# Mutations in a minibinder against a BrnT family toxin from Caulobacter

Target, the BrnT family toxin: MQFDVQFDPAKNQANIAKHGVSLERAPEMDIRAVLVDERHDYGEVRYRALGFIDGVAHCLVFTDRQGELRAISLRRAHQKEMKRYVSQANG

Starting binder: QNKAWLKFLLRFLRFLIEQMRKGEDSKTLRSVVKMFRRFLRKNPSVFATILTPEEIEEIESYQ

Predicted complex (target, then binder):
């Protein structure tokens, strides 16, 4: 199941508590930009996808471990990061 | 549930192919394409269901 965007139920509960959004919604995202997050040494490569769920800007953080795609967090995106990384629809 | 994840993969792969066709060449694009090459090699029949042979070749031949 390494290519599915899956999540640990405990991580999902933490994400809901912290951000008010379930990781289950990640597949609904219409992706408009993707970034590699290199600002910290996470011990693994982390990716950030910016896009829209039901027209509301969101940011999904995920990683690839041994061919497994794992969702780490999902939150509403800040307007500043959308403007910085998503200037137009797929622009 | 599996259908929703398949739709996510399709949208993500189409986004990547669009960037490649636009001539984008970034560290991010290279990293993400390399990740999907690993998935493609492990699961060729799944990706053949959602991508054309031309799209698969674009992913395989990208830097």
């Amino acid at each position: 199941m390494q290519f599915d965007v899956q999540f640990d139920p405990a991580k999902n509960q933490a994400n809901i508590a912290k951000h008010g959004v379930s990781l289950e919604r990640a597949p609904e995202m219409d992706i408009r930009a993707v970034l590699v997050d290199e600002r910290h040494d996470y011990g693994e490569v982390r990716y950030r996808a910016l896009g829209f769920i039901d027209g509301v800007a969101h940011c999904l953080v995920f990683t690839d471990r041994q061919g497994e795609l794992r969702a780490i967090s999902l939150r509403r995106a800040h307007q500043k990061e959308m403007k910085r990384y998503v200037s137009q629809a797929n622009g | 549930q599996n259908k929703a994840w398949l739709k996510f993969l399709l949208r993500f792969l189409r986004f990547l192919i669009e960037q490649m066709r636009k001539g984008e060449d970034s560290k991010t694009l290279r990293s993400v394409v390399k990740m999907f090459r690993r998935f493609l090699r492990k699961n060729p029949s799944v990706f053949a269901t959602i991508l054309t042979p031309e799209e698969i070749e674009e992913i395989e031949s990208y830097q």

All structures and binding outcomes described here were predicted computationally, and none was measured.

## Phenylalanine 12 to aspartate and phenylalanine 39 to tyrosine

Mutating phenylalanine 12 to aspartate in helix 1 and phenylalanine 39 to tyrosine in helix 2 lowered predicted affinity. Originally, Phe12 lay against target Ile31, Val34 and Phe62, and Phe39 against target Phe3 and Gly67 to Leu69. The mutant could not be placed reliably and was discarded. A charge among hydrophobic side chains was probably costly, although neither mutation was tested alone.

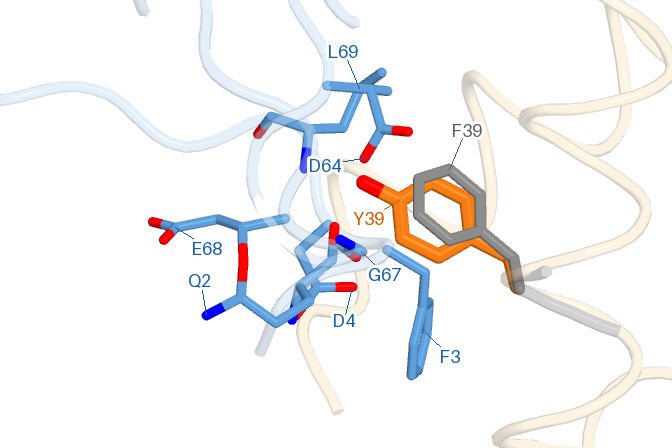
Phenylalanine 39 (gray) to tyrosine (orange), overlaid on the starting pose, with target residues including Phe3 and Leu69 in blue. Only one of the repeated predictions is pictured each time, with dashes for its possible hydrogen bonds; the text counts only contacts that most of the models share.

## Lysine 42 to arginine

Lysine 42 to arginine, in helix 2, left predicted binding essentially unchanged. Arginine preserved the hydrogen bond to the backbone of target Gln66 and also rested against Gln66 and Gly67. This extra loop contact brought no evident benefit, and lysine stayed.

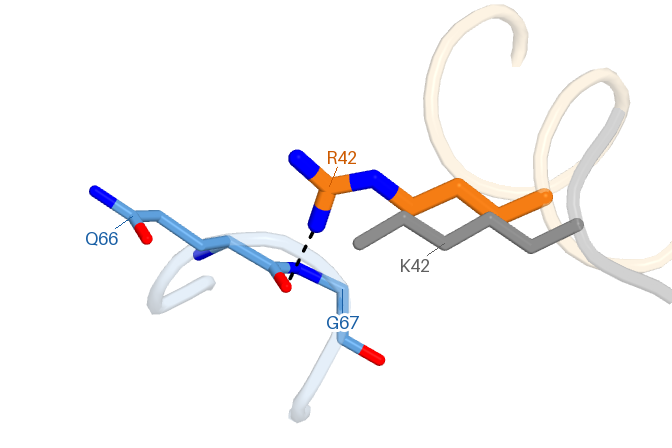
Lysine 42 to arginine, with target Gln66 and Gly67.

## Glutamate 18 to aspartate

Predicted affinity was similar with glutamate 18 to aspartate in helix 1. Neither residue touched the target consistently, which probably made the shortening harmless. Glutamate was retained.

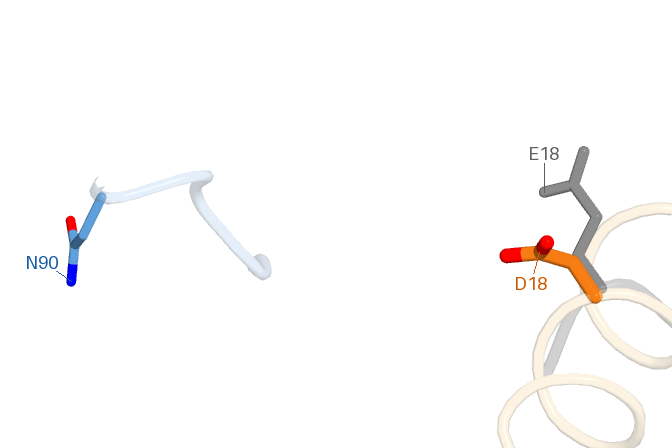
Glutamate 18 to aspartate, with target Asn90.

## Leucine 9 to tyrosine

Leucine 9 to tyrosine, in helix 1, strengthened predicted binding and entered the working design. Leucine had contacted only target Phe3. Tyrosine kept that contact, reached target Leu69 and hydrogen-bonded to its backbone. An aromatic ring tipped with a hydroxyl appeared to suit this site, where hydrophobic side chains adjoined an accessible strand backbone.

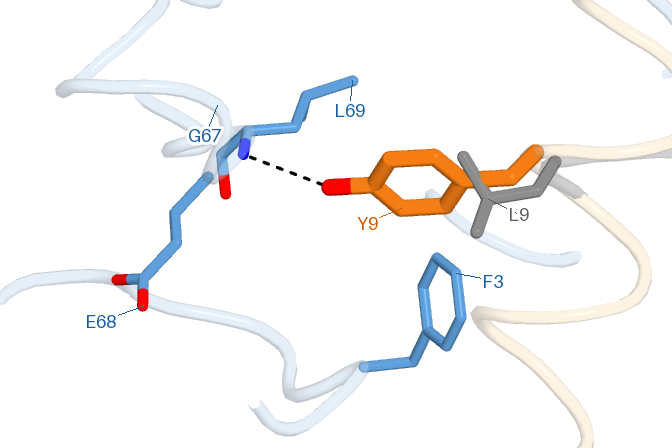
Leucine 9 to tyrosine, with target Phe3 and Gly67 to Leu69.

## Leucine 6 to isoleucine

Changing leucine 6 to isoleucine in helix 1 made little difference to predicted affinity. Both isomers met target Phe3. A salt bridge appeared between binder Lys42 and target Glu68 without apparent benefit, and leucine stayed.

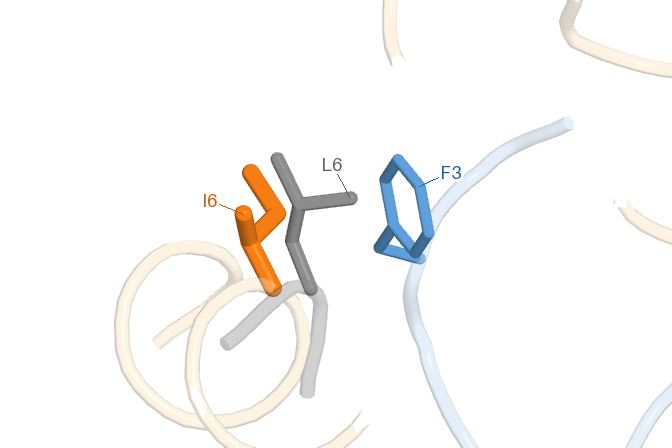
Leucine 6 to isoleucine, with target Phe3.

## Alanine 4 to isoleucine

With alanine 4 to isoleucine in helix 1, predicted binding held steady. The larger side chain found no partner beyond target Pro27, which alanine already touched. Contacts shifted elsewhere, but the mutation was not kept.

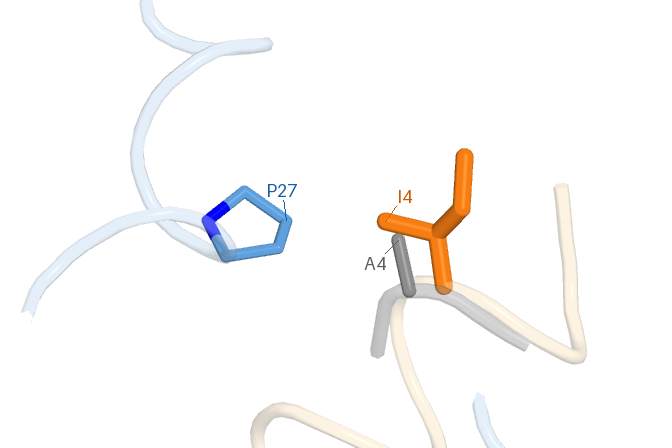
Alanine 4 to isoleucine, with target Pro27.

## Leucine 6 to threonine and valine 32 to methionine

Leucine 6 to threonine, combined with valine 32 to methionine in helix 2, weakened predicted binding. Leu6 had contacted target Phe3, and Val32 target Val34 and Tyr47. The mutant had no dependable binding geometry and was dropped. Threonine may have been too polar, or methionine too long.

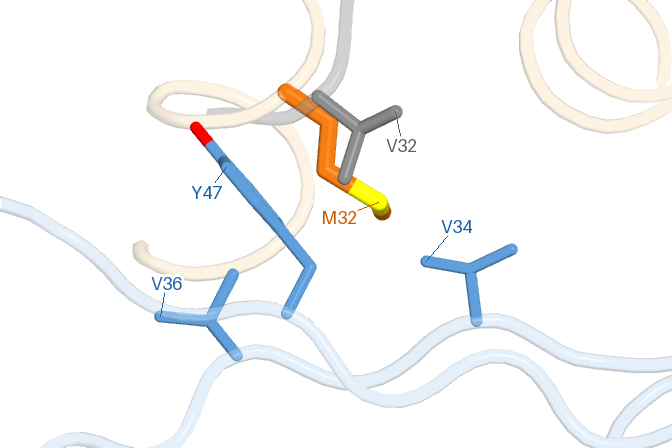
Valine 32 to methionine, with target Val34, Val36 and Tyr47.

## Arginine 11 to proline

Arginine 11 to proline gave lower predicted affinity and was rejected. Arginine had hydrogen-bonded to the target backbone at Pro27 and Met29, whereas the mutant's placement was uncertain. Proline cannot donate such bonds and probably also distorted helix 1.

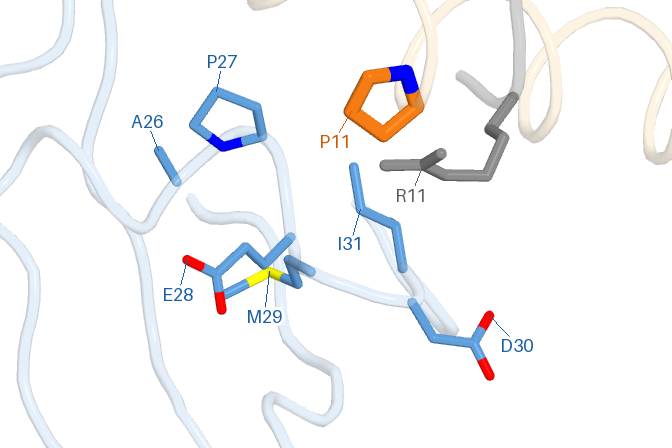
Arginine 11 to proline, with target Ala26 to Ile31.

## Methionine 35 to valine

Methionine 35 to valine, in helix 2, produced comparable predicted affinity and was not adopted. Valine still met target Tyr47 and Asp64 but no longer reached Phe62. Binder Phe12 gained contact with target Ala49, possibly compensating.

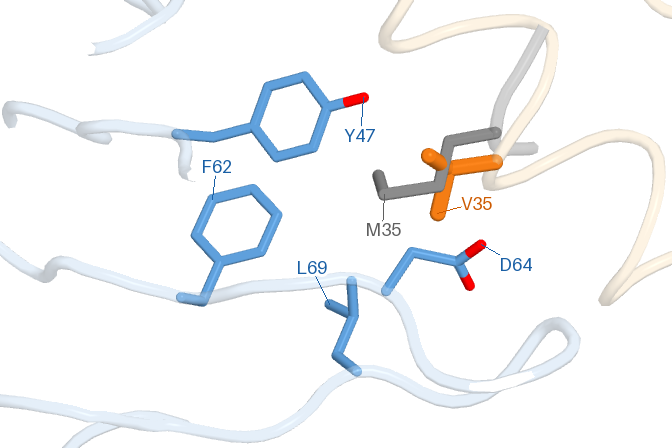
Methionine 35 to valine, with target Tyr47, Phe62, Asp64 and Leu69.

## Phenylalanine 12 to methionine

Phenylalanine 12 to methionine scarcely altered predicted binding. Methionine maintained contact with target Ile31, Val34 and Phe62, though not Leu69. A long, flexible hydrophobic chain could apparently stand in for the ring, but phenylalanine remained in the working design.

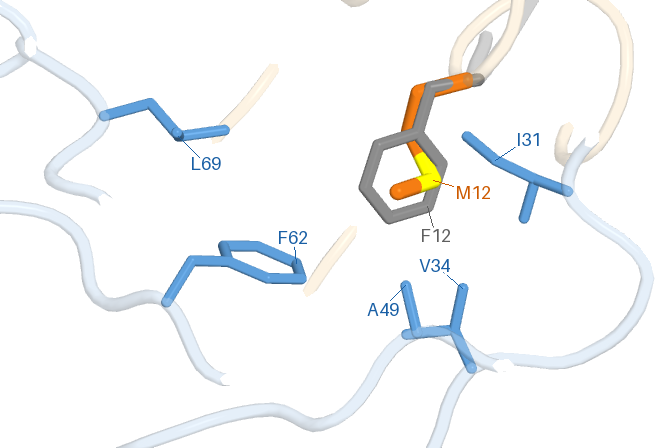
Phenylalanine 12 to methionine, with target Ile31, Val34, Phe62 and Leu69.

## Leucine 40 to methionine

Leucine 40 to methionine, in helix 2, raised predicted affinity and was carried forward. Neither residue engaged the target persistently, and binder Phe8 and Phe15 lost contact with target Leu69 and Val34, respectively. The contacts did not explain the gain.

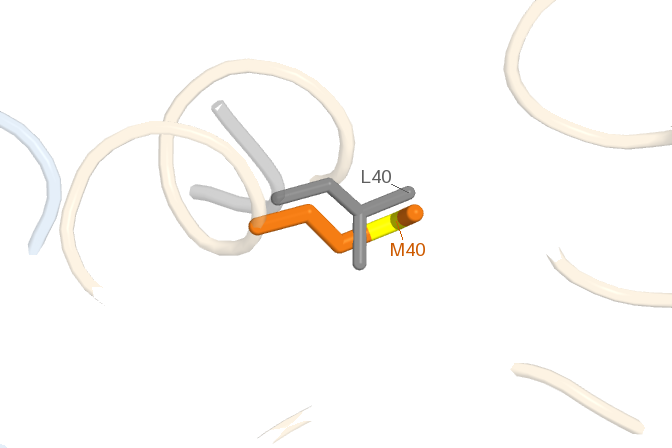
Leucine 40 to methionine, with no target residue near enough to draw.

## Lysine 27 to tyrosine and threonine 28 to asparagine

With lysine 27 to tyrosine and threonine 28 to asparagine, both in helix 2, predicted binding was much stronger, and the pair joined the working design. Lys27 had by then no lasting contact, whereas Tyr27 lay against target Val36 and Glu38 and hydrogen-bonded to the latter. Asn28 preserved threonine's contact with target Leu35 and its hydrogen bond to the Val36 backbone, but gave up packing against Val34 and Val36.

Elsewhere, binder Phe15 and Leu16 gained contact with target Val34, and binder Arg38 replaced Ser31 in hydrogen-bonding to target Tyr47. The tyrosine's contacts offered a plausible explanation, but the mutations' contributions were not separated.

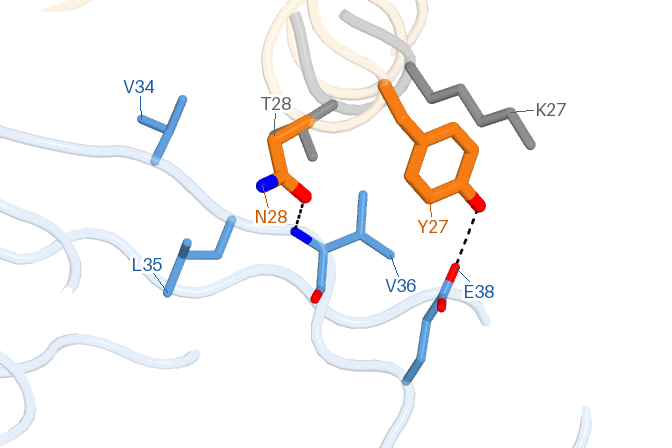
Lysine 27 to tyrosine and threonine 28 to asparagine, with target Val34, Leu35, Val36 and Glu38.

## Tyrosine 9 to methionine and asparagine 28 to leucine

Tyrosine 9 to methionine with asparagine 28 to leucine sharply lowered predicted affinity. The mutant lacked a reliable pose and was discarded. Neither new side chain could supply the former hydrogen bonds to the target backbone at Leu69 and Val36, suggesting that one or both helped anchor the binder.

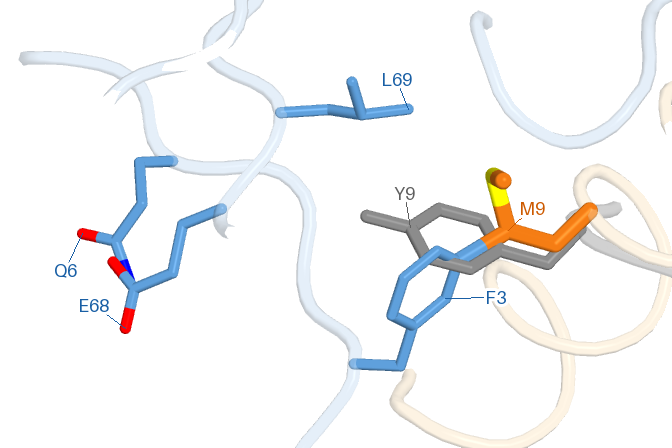
Tyrosine 9 to methionine, with target Phe3, Gln6, Glu68 and Leu69.

## Phenylalanine 12 to leucine

After mutation of phenylalanine 12 to leucine, predicted binding was weaker, so phenylalanine stayed. Leucine only grazed target Ile31 and Val34 and missed Phe62, while binder Leu16 lost contact with Val34. Given the earlier tolerance of methionine, this position seemed to need reach as well as hydrophobicity.

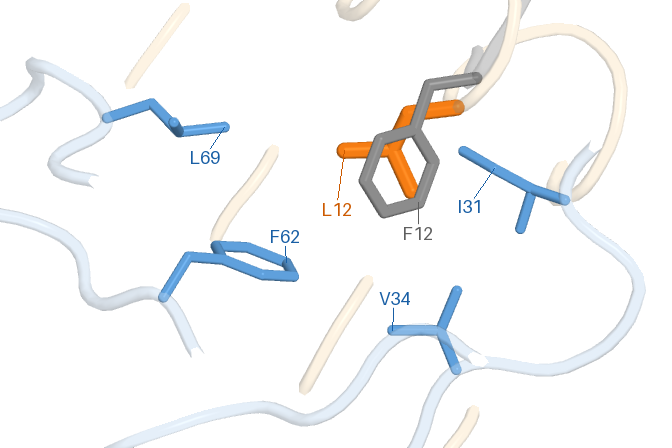
Phenylalanine 12 to leucine, with target Ile31, Val34, Phe62 and Leu69.

## Alanine 4 to methionine and tyrosine 9 to phenylalanine

The mutant combining alanine 4 to methionine and tyrosine 9 to phenylalanine had much lower predicted affinity and was dropped. Met4 touched target Glu28 as well as Pro27, while binder Arg11 lost its hydrogen bond to the Pro27 backbone. Phe9 still met target Phe3 and Leu69 but lacked the hydroxyl for the backbone hydrogen bond. That loss was a likely cause, although disturbance by Met4 could not be excluded.

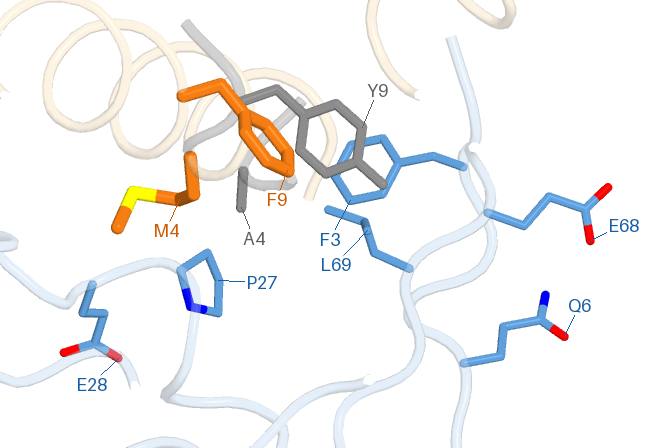
Alanine 4 to methionine and tyrosine 9 to phenylalanine, with target Phe3, Pro27, Glu28 and Leu69.

## Glutamine 1 to methionine and tyrosine 27 to tryptophan

Glutamine 1 to methionine, at the N-terminus, together with tyrosine 27 to tryptophan weakened predicted binding, and neither was kept. Gln1 had lacked a stable partner, and Met1 merely brushed target Asp4. Trp27 stayed against target Val36 and Glu38 without the hydrogen bond, while binder Tyr9 and Val46 lost contact with target Phe3. Any of these losses might have contributed.

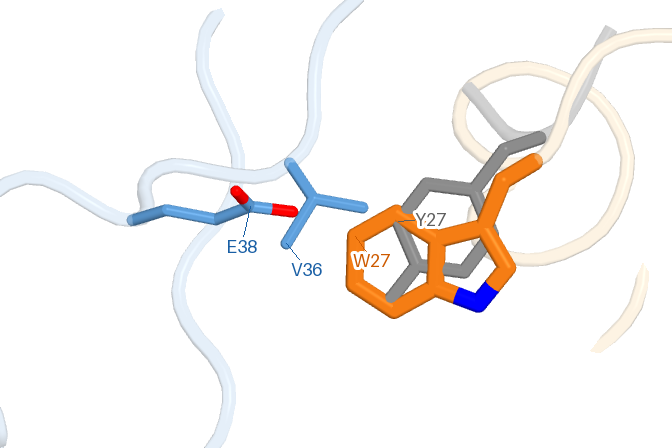
Tyrosine 27 to tryptophan, with target Val36 and Glu38.

## Phenylalanine 12 to leucine and methionine 35 to alanine

Pairing phenylalanine 12 to leucine with methionine 35 to alanine made predicted binding far weaker, and the working design stood. Leu12 touched target Ile31 and Phe62 but not Val34, and Ala35 kept target Tyr47 and Asp64 but lost Phe62. The drop exceeded that for leucine alone, suggesting that shrinking both side chains left the hydrophobic surface underfilled.

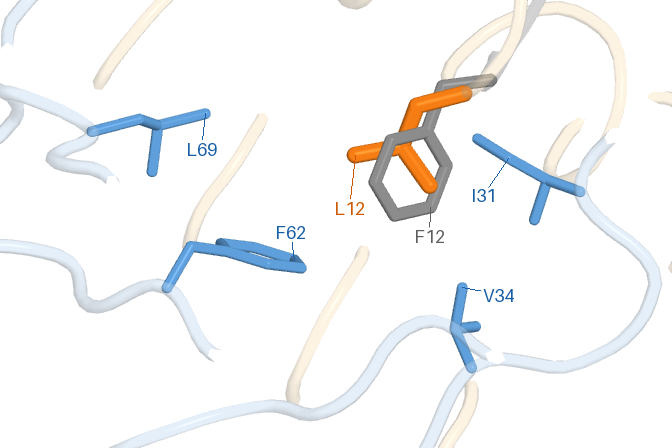
Phenylalanine 12 to leucine in the double mutant, with target Ile31, Val34, Phe62 and Leu69.

## The final design and the target's preferences

The best design carried leucine 9 to tyrosine, lysine 27 to tyrosine, threonine 28 to asparagine and leucine 40 to methionine. Its interface was modelled with confidence, and its predicted affinity was far higher than the starting binder's.

Final binder: QNKAWLKFYLRFLRFLIEQMRKGEDSYNLRSVVKMFRRFMRKNPSVFATILTPEEIEEIESYQ

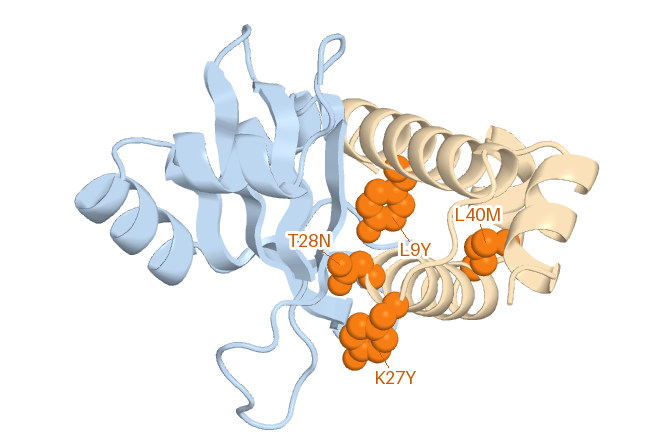
The final complex, with the target pale blue, the binder pale orange and the mutated side chains as orange spheres.

The predictions favored a hydrophobic core in which binder Phe8, Phe12, Phe15, Leu16, Val32 and Met35 together covered target Ile31, Val34, Tyr47 and Phe62. Position 12 accepted phenylalanine or methionine, and position 35 methionine or valine. Binder Trp5, Leu6, Phe39 and Val46 extended the interface across target Phe3, Pro27 and Leu69. Methionine was preferred to leucine at position 40 for unclear reasons.

Around this core, the predictions favored hydrogen-bonding side chains: Tyr9, Arg11 and Asn28 for the target backbone, and Tyr27 for target Glu38. They disfavored proline at 11 and leucine at 12. Evidence from double mutants also argued, less directly, against a charge at 12, shrinking 12 and 35 together, combining Thr6 with Met32, and removing the hydrogen bonds made at 9, 27 or 28.